Designing an antibody Fv against UPF0434 protein C7450_105185

The surface this antibody covered ran across helix, strand and loop, mixing a patch of proline, valine, leucine and tyrosine with exposed acidic residues and arginines. It belonged to UPF0434 protein C7450_105185, from Pseudomonadota.

Target sequence: MTNEPTSPANPASDEPSVAEGTRVDPKLLEILVCPLTKANLEYDAARQELISRPAKLAYPIRDGIPIMLPEEARSIE

Starting Fv: VH: QVQLVQSGAEVKKPGASVKVSCKAFGYTSNLHSSHWVRQAPGQGLEWVGWIDLDDGYKRYAQKFQGRVTMTRDTSISTAYMELSRLRSDDTAVYYCARTSDETSYNGLAYWGQGTMVTVSS VL: DIQMTQSPSSVSASVGDRVTIACQASQSISNYLNWYQQRPGKAPQLLIYKASNLQSGVPSRFSGSGSGTDFTLTINSLQPEDFATYYCQQDFAQPATFGGGTKLEIK

All structures and binding changes here were computed predictions, not measurements. H: and L: mark the antibody's heavy and light chains, each numbered sequentially, and residues without a prefix belong to the target. Each trial modified the parent sequence, meaning the best design up to that point.

Trial 1. H:p.Asp101Ser changed a CDR-H3 residue that lay against Arg53, and L:p.Phe92Leu changed a CDR-L3 ring covering Val24, Pro26, Leu29 and Tyr43. After these substitutions, the binder showed a predicted loss in affinity relative to the parent sequence, which was kept. Backbone hydrogen bonds to Arg53 and Tyr43 survived, and H:His32 gained a hydrogen bond to Asp44. Lost packing on Arg53, Val24 and Leu29 may have outweighed that gain.

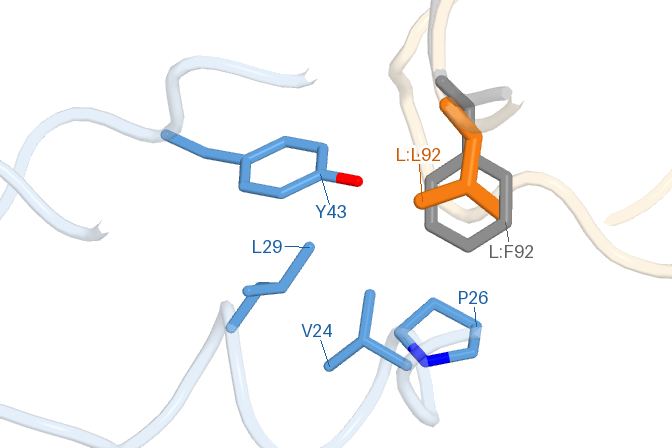
L:p.Phe92Leu beside Val24, Pro26, Leu29 and Tyr43, with the old side chain gray, the new one orange and target residues blue. Here and below, any dashes link polar atoms that lie close in one sampled model; only those that persist from model to model count as bonds in the text.

Trial 2. H:p.Ser33Met, L:p.Tyr32Ser and L:p.Phe92Arg replaced a serine grazing Ala46 and both rings resting on Leu29 and Tyr43. The variant was predicted to bind less tightly than the parent sequence and was dropped. It docked differently, with H:Met33 on Pro54, L:Ser32 hydrogen-bonded to Asn40 and L:Arg92 to the Leu29 backbone. Polar replacements probably made a poor cover for the hydrophobic patch.

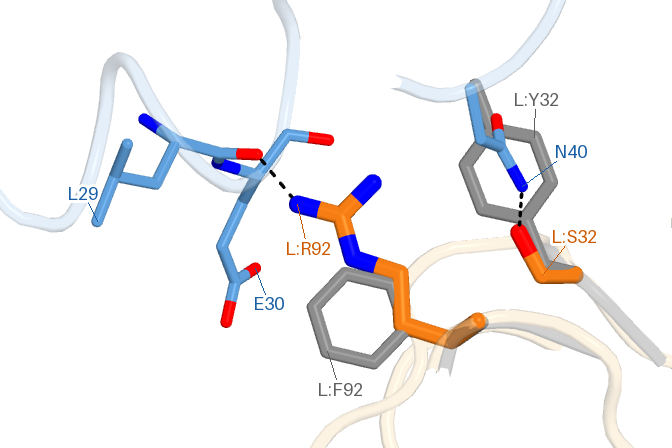
L:p.Phe92Arg and L:p.Tyr32Ser near Leu29, Glu30 and Asn40, with the old binder laid onto the new pose.

Trial 3. H:p.Asp52Glu, H:p.Tyr57Phe and H:p.Tyr105Lys altered, respectively, a salt bridge to Arg47, a contact with Pro11 and a ring lying across Glu42, Asp44 and Ile51. In the prediction, the set seemed to hurt binding, so the parent sequence stayed. No reliable pose emerged to explain why, although lysine may have lacked the flat face needed against Ile51.

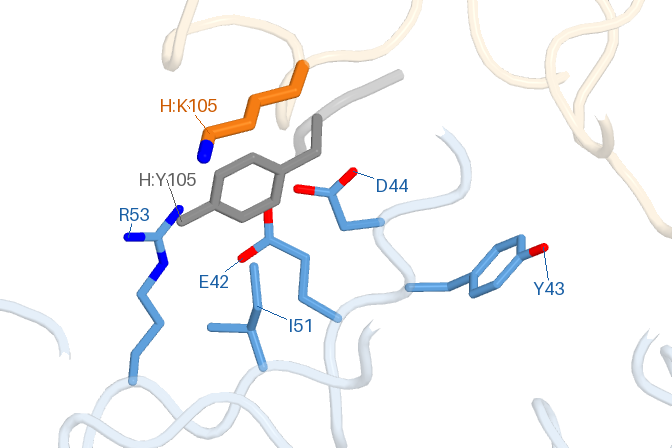
H:p.Tyr105Lys with Glu42, Asp44 and Ile51.

Trial 4. H:p.Asp52Trp and H:p.Lys58Met replaced the salt-bridge partners of Arg47 and Asp14, while L:p.Phe92Tyr added a hydroxyl to the ring on the Pro26 patch. The binder showed a large predicted loss in affinity, and the parent sequence was retained. Its placement was uncertain, but exchanging a small acid beside Arg47 for bulky tryptophan was one plausible cost.

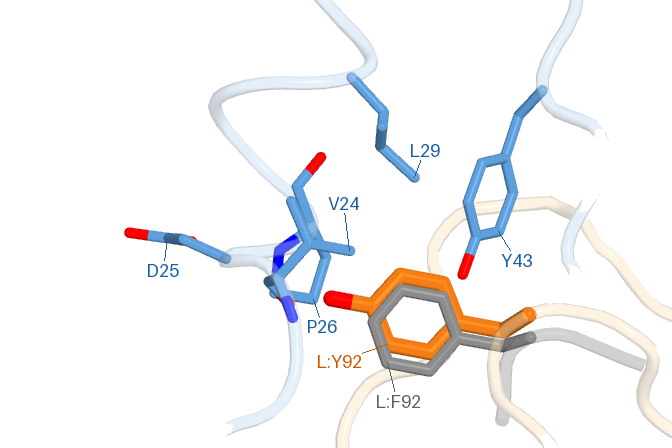
L:p.Phe92Tyr laid onto the earlier pose, near Val24, Pro26, Leu29 and Tyr43.

Trial 5. H:p.Trp50Tyr shrank a ring resting on Ala46 and Arg47, while H:p.Ser33Thr and H:p.Asn106Asp changed residues that brushed Ala46 and Tyr43. The modelled complex bound less tightly than that of the parent sequence, and the set was discarded. In a shifted pose, H:Tyr50 kept only Ala46, and the other new residues made no lasting contact. H:Tyr57 reached Arg47 and L:Gln94 reached Ala46, perhaps too little to compensate, since the Pro16 contact of H:Tyr60 and the backbone bond to Arg53 also went.

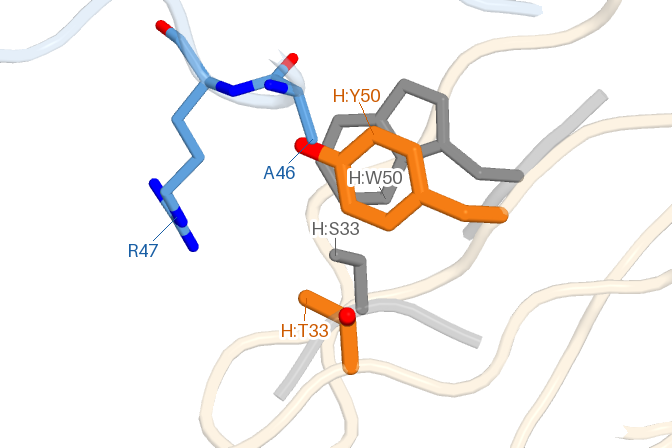
H:p.Trp50Tyr and H:p.Ser33Thr with Ala46 and Arg47.

Trial 6. H:p.Arg59Tyr changed a residue skimming Ser17, Val18 and Glu20, while H:p.Tyr105Asn and L:p.Phe92Tyr changed the rings over Ile51 and Pro26. Together they seemed to hurt predicted binding badly and were not kept. There was no dependable pose, though asparagine was probably too small to span the strand surface as tyrosine had.

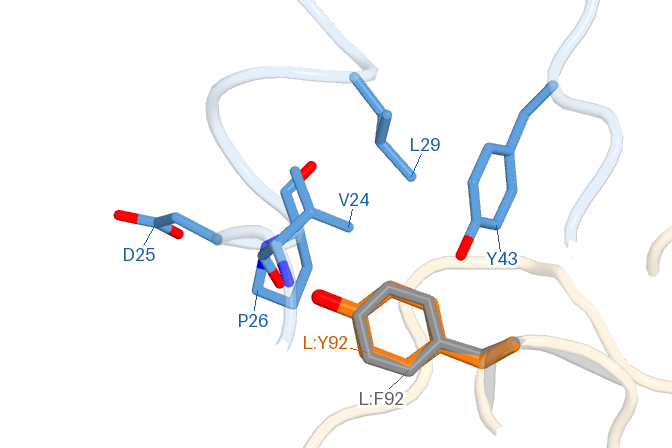
L:p.Phe92Tyr overlaid on the earlier pose, beside Val24, Pro26, Leu29 and Tyr43.

Trial 7. H:p.Asp52Thr, L:p.Ser30Lys and L:p.Tyr32Phe replaced an acid paired with Arg47, a serine hydrogen-bonded to Glu30 and a ring on Leu29 and Tyr43. Afterwards, predicted affinity fell far below that of the parent sequence, which stood. The contacts could not be resolved. Losing the charge beside Arg47 may have mattered, and offering Glu30 a lysine did not rescue the set.

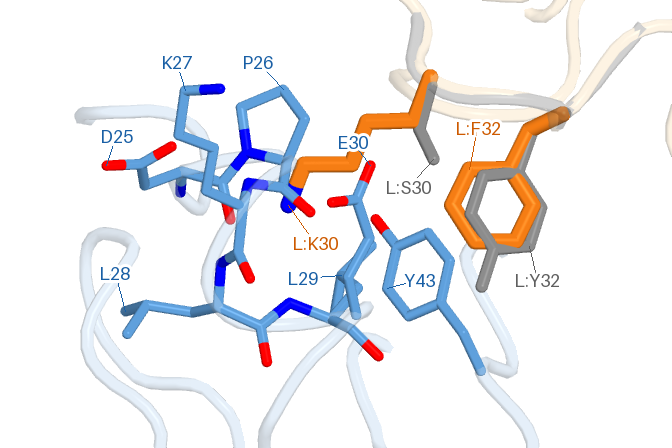
L:p.Tyr32Phe and L:p.Ser30Lys laid onto the earlier pose, near Leu29, Glu30 and Tyr43.

Trial 8. H:p.Tyr57Asp, H:p.Lys58Ser and L:p.Ser30Arg changed the residues touching Pro11, then Asp14 and Pro16, and lastly Glu30. The variant was predicted to bind much less tightly than the parent sequence and was set aside. Without a trustworthy pose, the contacts offered no explanation.

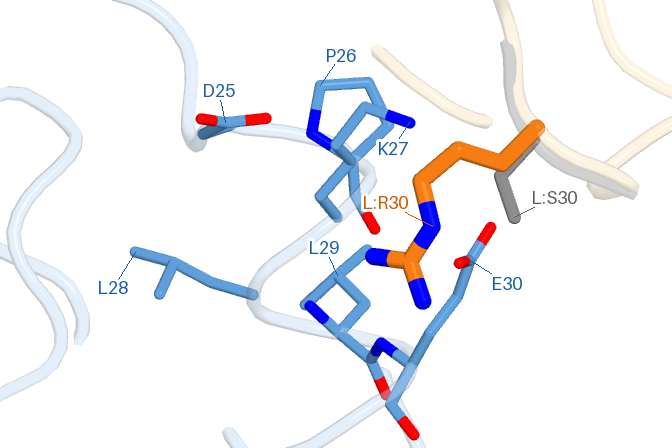
L:p.Ser30Arg laid onto the earlier pose, beside the stretch from Asp25 to Glu30.

Trial 9. H:p.Lys58Thr replaced the lysine that bridged to Asp14 and lay on Pro16, and L:p.Asp91Phe replaced an acid just within reach of Tyr43 and Ala45. The pair seemed to help predicted binding, and the variant became the parent sequence. L:Phe91 settled on Ala45 and Ala46, L:Gln94 hydrogen-bonded to the Ala45 backbone, and H:Asp101 formed a salt bridge with Arg53. H:Thr58 had no stable contact, H:Tyr60 left Pro16, and L:Asp1 approached the like-charged Glu20. A nonpolar ring plausibly suited the alanines better than a carboxylate, which is costly to strip of water, but neither substitution was tested alone.

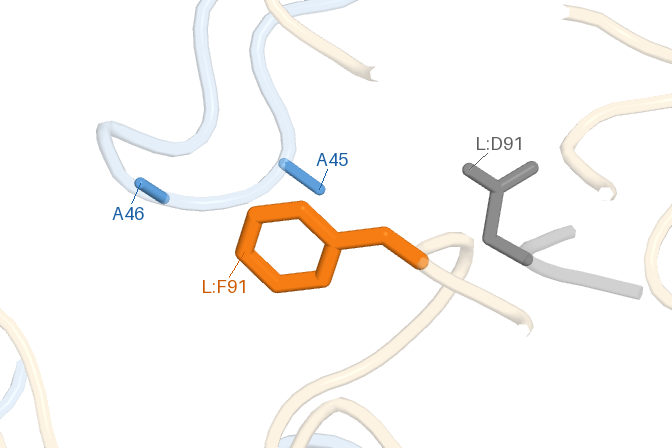
L:p.Asp91Phe with Ala45 and Ala46.

Trial 10. H:p.His32Phe, H:p.Tyr105Phe and L:p.Phe92Ile changed residues that now lay on Arg47, on Asp44 and Ile51, and on the Pro26 patch. The binder showed a predicted loss in affinity, leaving the parent sequence in place. H:Phe105 preserved its packing, but H:Phe32 disengaged and L:Ile92 no longer packed against Val24 or Tyr43. Hydrogen bonds from L:Gln27 to Arg23 and from L:Gln94 to Ala45 also vanished, so several small losses probably added up.

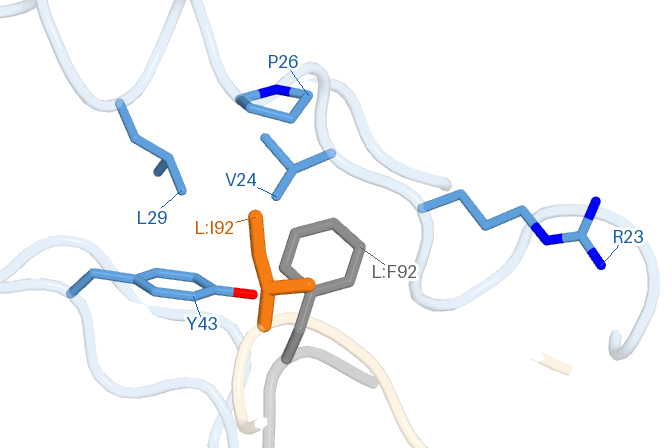
L:p.Phe92Ile with Val24, Pro26, Leu29 and Tyr43.

Trial 11. H:p.Tyr57Asn changed a residue by now without a steady partner, and L:p.Phe92Arg replaced the ring on the Pro26 patch. The variant was expected to bind far less tightly than the parent sequence and was dropped. No pose was convincing, but a charge on that hydrophobic surface was again a likely liability.

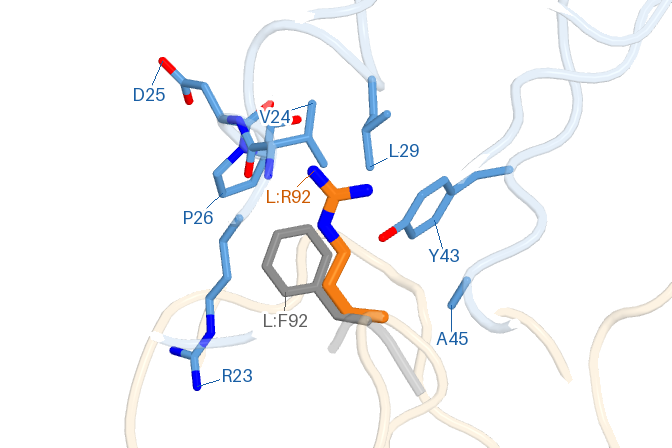
L:p.Phe92Arg laid onto the earlier pose, near Val24, Pro26, Leu29 and Tyr43.

Trial 12. H:p.Tyr57Met changed the same unengaged residue, H:p.Arg59Met one that grazed Val18, and L:p.Ser30His one that now only brushed Pro26 and Glu30. The set seemed to hurt computed binding severely and was not kept. The pose moved, with H:Met57 skimming Arg47 and H:Met59 free. L:His30 lay against Pro26 and hydrogen-bonded to Glu30, so the contacts did not explain the loss.

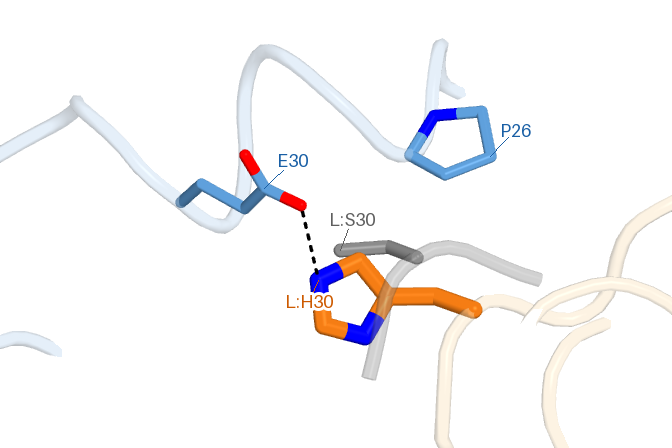
L:p.Ser30His with Pro26 and Glu30.

Trial 13. H:p.Asp54Tyr replaced an acid then paired with Arg47, and L:p.Ser30Val replaced the serine near Pro26 and Glu30. The binder showed roughly the same predicted affinity as the parent sequence, which was retained. In a shifted pose, L:Val30 rested on Pro26 and H:Tyr54 held no contact. H:Asp55 took up a salt bridge with Arg47, H:Tyr57 leaned on that arginine and L:Gln94 on Ala46, which may have balanced the missing acid.

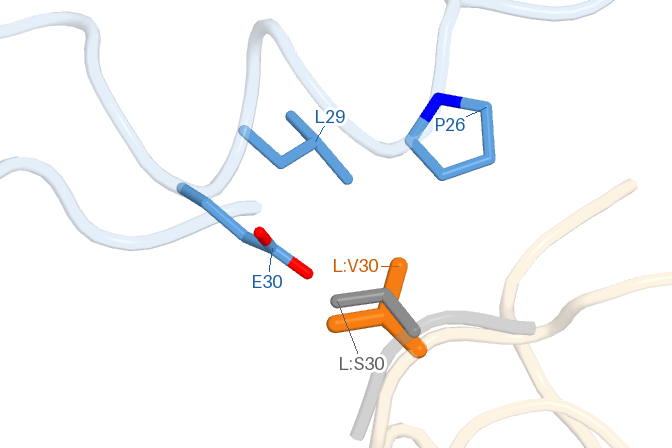
L:p.Ser30Val with Pro26, Leu29 and Glu30.

Trial 14. L:p.Phe92Val shortened the side chain on the Pro26 patch, and L:p.Ala93Lys replaced an alanine against Arg23. The modelled complex bound much less tightly, so the parent sequence stayed. L:Val92 kept its backbone bond to Tyr43 but packed only against Pro26, and L:Lys93 lay on Thr22. The pose slid, breaking the Arg53 salt bridge and the contact of L:Ile2 with Arg23. Valine was probably too short, and Arg23 may have repelled the lysine.

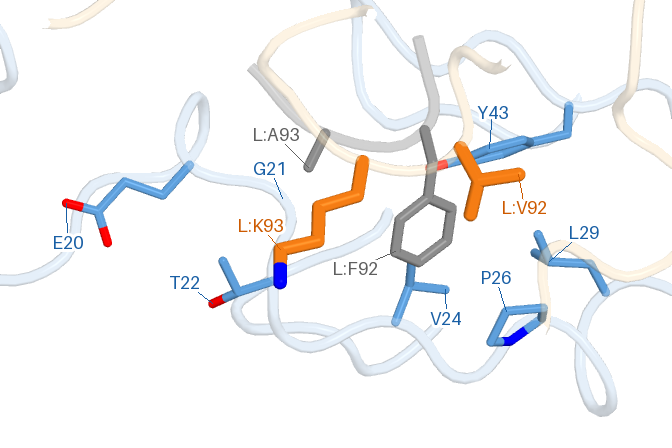
L:p.Phe92Val and L:p.Ala93Lys with Thr22, Val24, Pro26, Leu29 and Tyr43.

Trial 15. H:p.Ser104Arg changed a serine brushing Glu42 and Tyr43, H:p.Tyr105Lys the ring on Asp44 and Ile51, and L:p.Ser30Tyr the serine near Pro26 and Glu30. They seemed to hurt predicted binding greatly and were discarded. The binder could not be placed reliably. As in trial 3, positive charge near the strand's acids apparently did not make up for the ring.

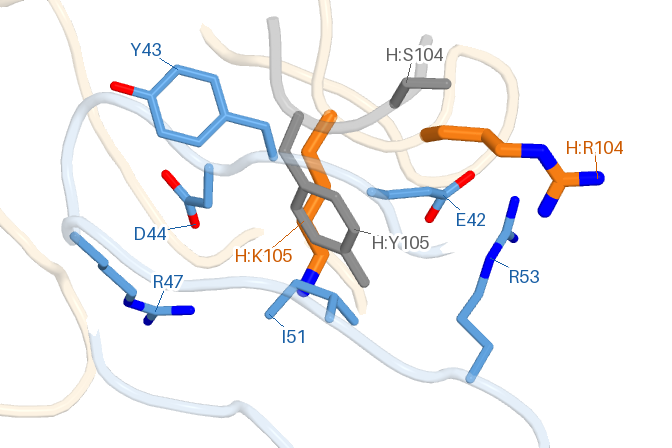
H:p.Tyr105Lys and H:p.Ser104Arg laid onto the earlier pose, near Glu42, Tyr43, Asp44 and Ile51.

Trial 16. H:p.Tyr57Lys changed the unengaged tyrosine, H:p.Asp101Lys reversed the charge paired with Arg53, and L:p.Phe92Leu replaced the ring on the Pro26 patch. The binder showed a predicted gain in affinity and became the parent sequence. H:Lys57 stayed free, H:Lys101 kept only the backbone bond to Arg53, and L:Leu92 held Pro26 and Tyr43. As the pose shifted, H:His32 hydrogen-bonded to Asp44 and H:Asn106 to the Tyr43 backbone, while L:Asp1 left Glu20 and L:Phe91 left the alanines. The new bonds and eased repulsion may explain the gain. The same leucine had been part of a loss in trial 1, so its context probably mattered.

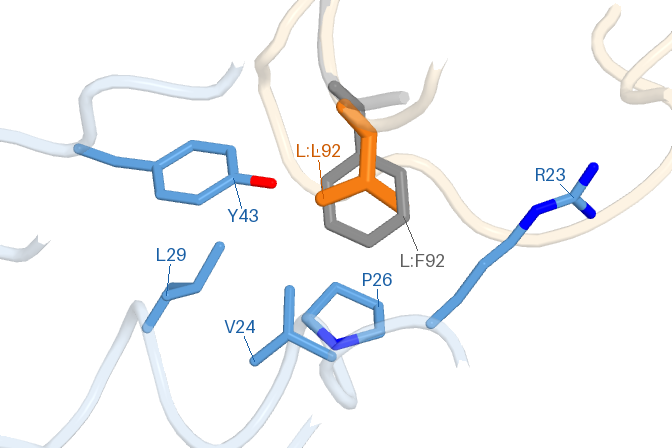
L:p.Phe92Leu with Val24, Pro26, Leu29 and Tyr43.

Trial 17. H:p.Thr103Ile changed a residue with no stable target contact, and L:p.Gln94Leu one that lightly touched Ala45 and Ala46. The variant was predicted to bind more tightly than the parent sequence and replaced it. L:Leu94 rested on Ala46, L:Phe91 returned to Ala45, and H:Asn106 added a hydrogen bond to the Ala45 backbone. H:Ile103 remained free, and H:Ser104 lost its packing on Glu42. Better nonpolar cover of the alanines was a likely reason, though an indirect effect of the isoleucine could not be excluded.

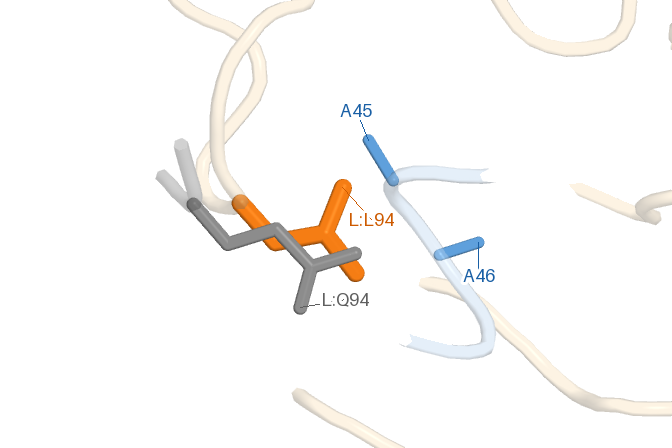
L:p.Gln94Leu with Ala45 and Ala46.

Trial 18. H:p.Asn106Tyr replaced the asparagine bonded to the Tyr43 and Ala45 backbone, and L:p.Leu92Phe restored the ring where leucine touched Pro26 and Tyr43. The pair seemed to hurt predicted binding sharply and was not kept. L:Phe92 regained Val24 and Leu29, but H:Tyr106 merely grazed Glu42 and Tyr43. Arg47 exchanged H:His32 and H:Asp54 for H:Asp55, and Glu42 exchanged H:Tyr105 for H:Ser104. Losing the asparagine's hydrogen bonds was the likeliest cost.

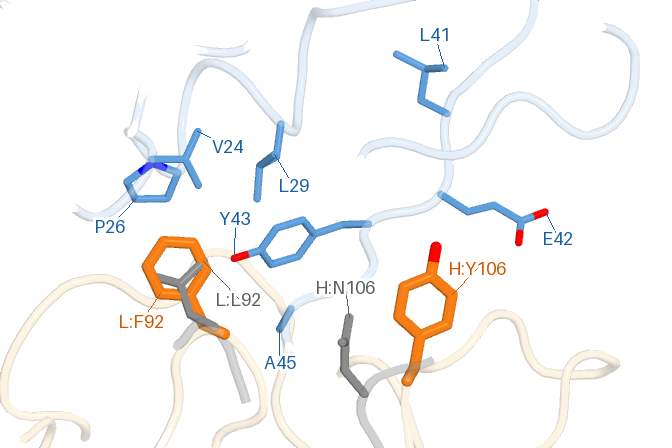
L:p.Leu92Phe and H:p.Asn106Tyr with Val24, Pro26, Leu29, Glu42, Tyr43 and Ala45.

The best design overall came from trial 17, with a confidently modelled interface and far better predicted binding than the start. It carried H:p.Tyr57Lys, H:p.Lys58Thr, H:p.Asp101Lys, H:p.Thr103Ile, L:p.Asp91Phe, L:p.Phe92Leu and L:p.Gln94Leu.

Final Fv: VH: QVQLVQSGAEVKKPGASVKVSCKAFGYTSNLHSSHWVRQAPGQGLEWVGWIDLDDGKTRYAQKFQGRVTMTRDTSISTAYMELSRLRSDDTAVYYCARTSKEISYNGLAYWGQGTMVTVSS VL: DIQMTQSPSSVSASVGDRVTIACQASQSISNYLNWYQQRPGKAPQLLIYKASNLQSGVPSRFSGSGSGTDFTLTINSLQPEDFATYYCQQFLALPATFGGGTKLEIK

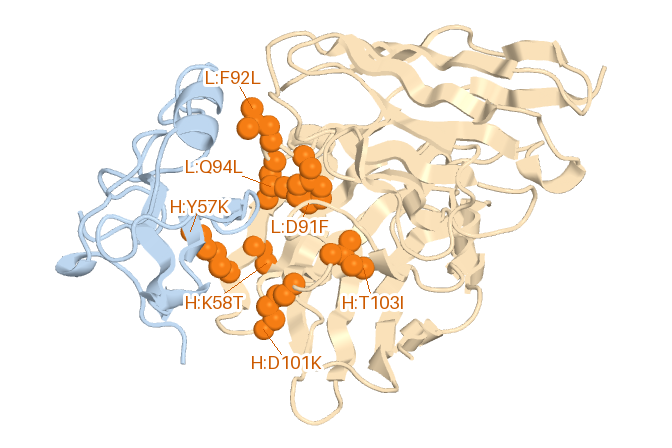
The final complex, with the target pale blue, the binder pale orange and side chains that differ from the start as orange spheres.

Against this target, the predictions favored a nonpolar CDR-L3. L:Phe91 and L:Leu94 covered Ala45 and Ala46, while leucine or phenylalanine at L:92 met Pro26 and Tyr43. Beside them, L:Tyr32 lay on Leu29 and Tyr43, and the small L:Ala93 sat against Arg23.

On the heavy chain, they favored H:Trp50 against Ala46 and Arg47, with H:Asp52 and a neighboring acid pairing with that arginine. The strand surface suited an aromatic H:Tyr105 over Glu42, Asp44 and Ile51, together with hydrogen bonds from H:His32 to Asp44 and from a compact H:Asn106 to the target backbone. Salt bridges to Asp14 and Arg53 appeared dispensable.

The predictions disfavored sets that put arginine, tyrosine or a beta-branched residue at L:92, placed lysine at L:93 or a large residue at L:30, removed the ring at H:105, or replaced H:Trp50, H:Asp52 or H:Asn106. Because every trial combined substitutions, these preferences for individual positions remain inferences.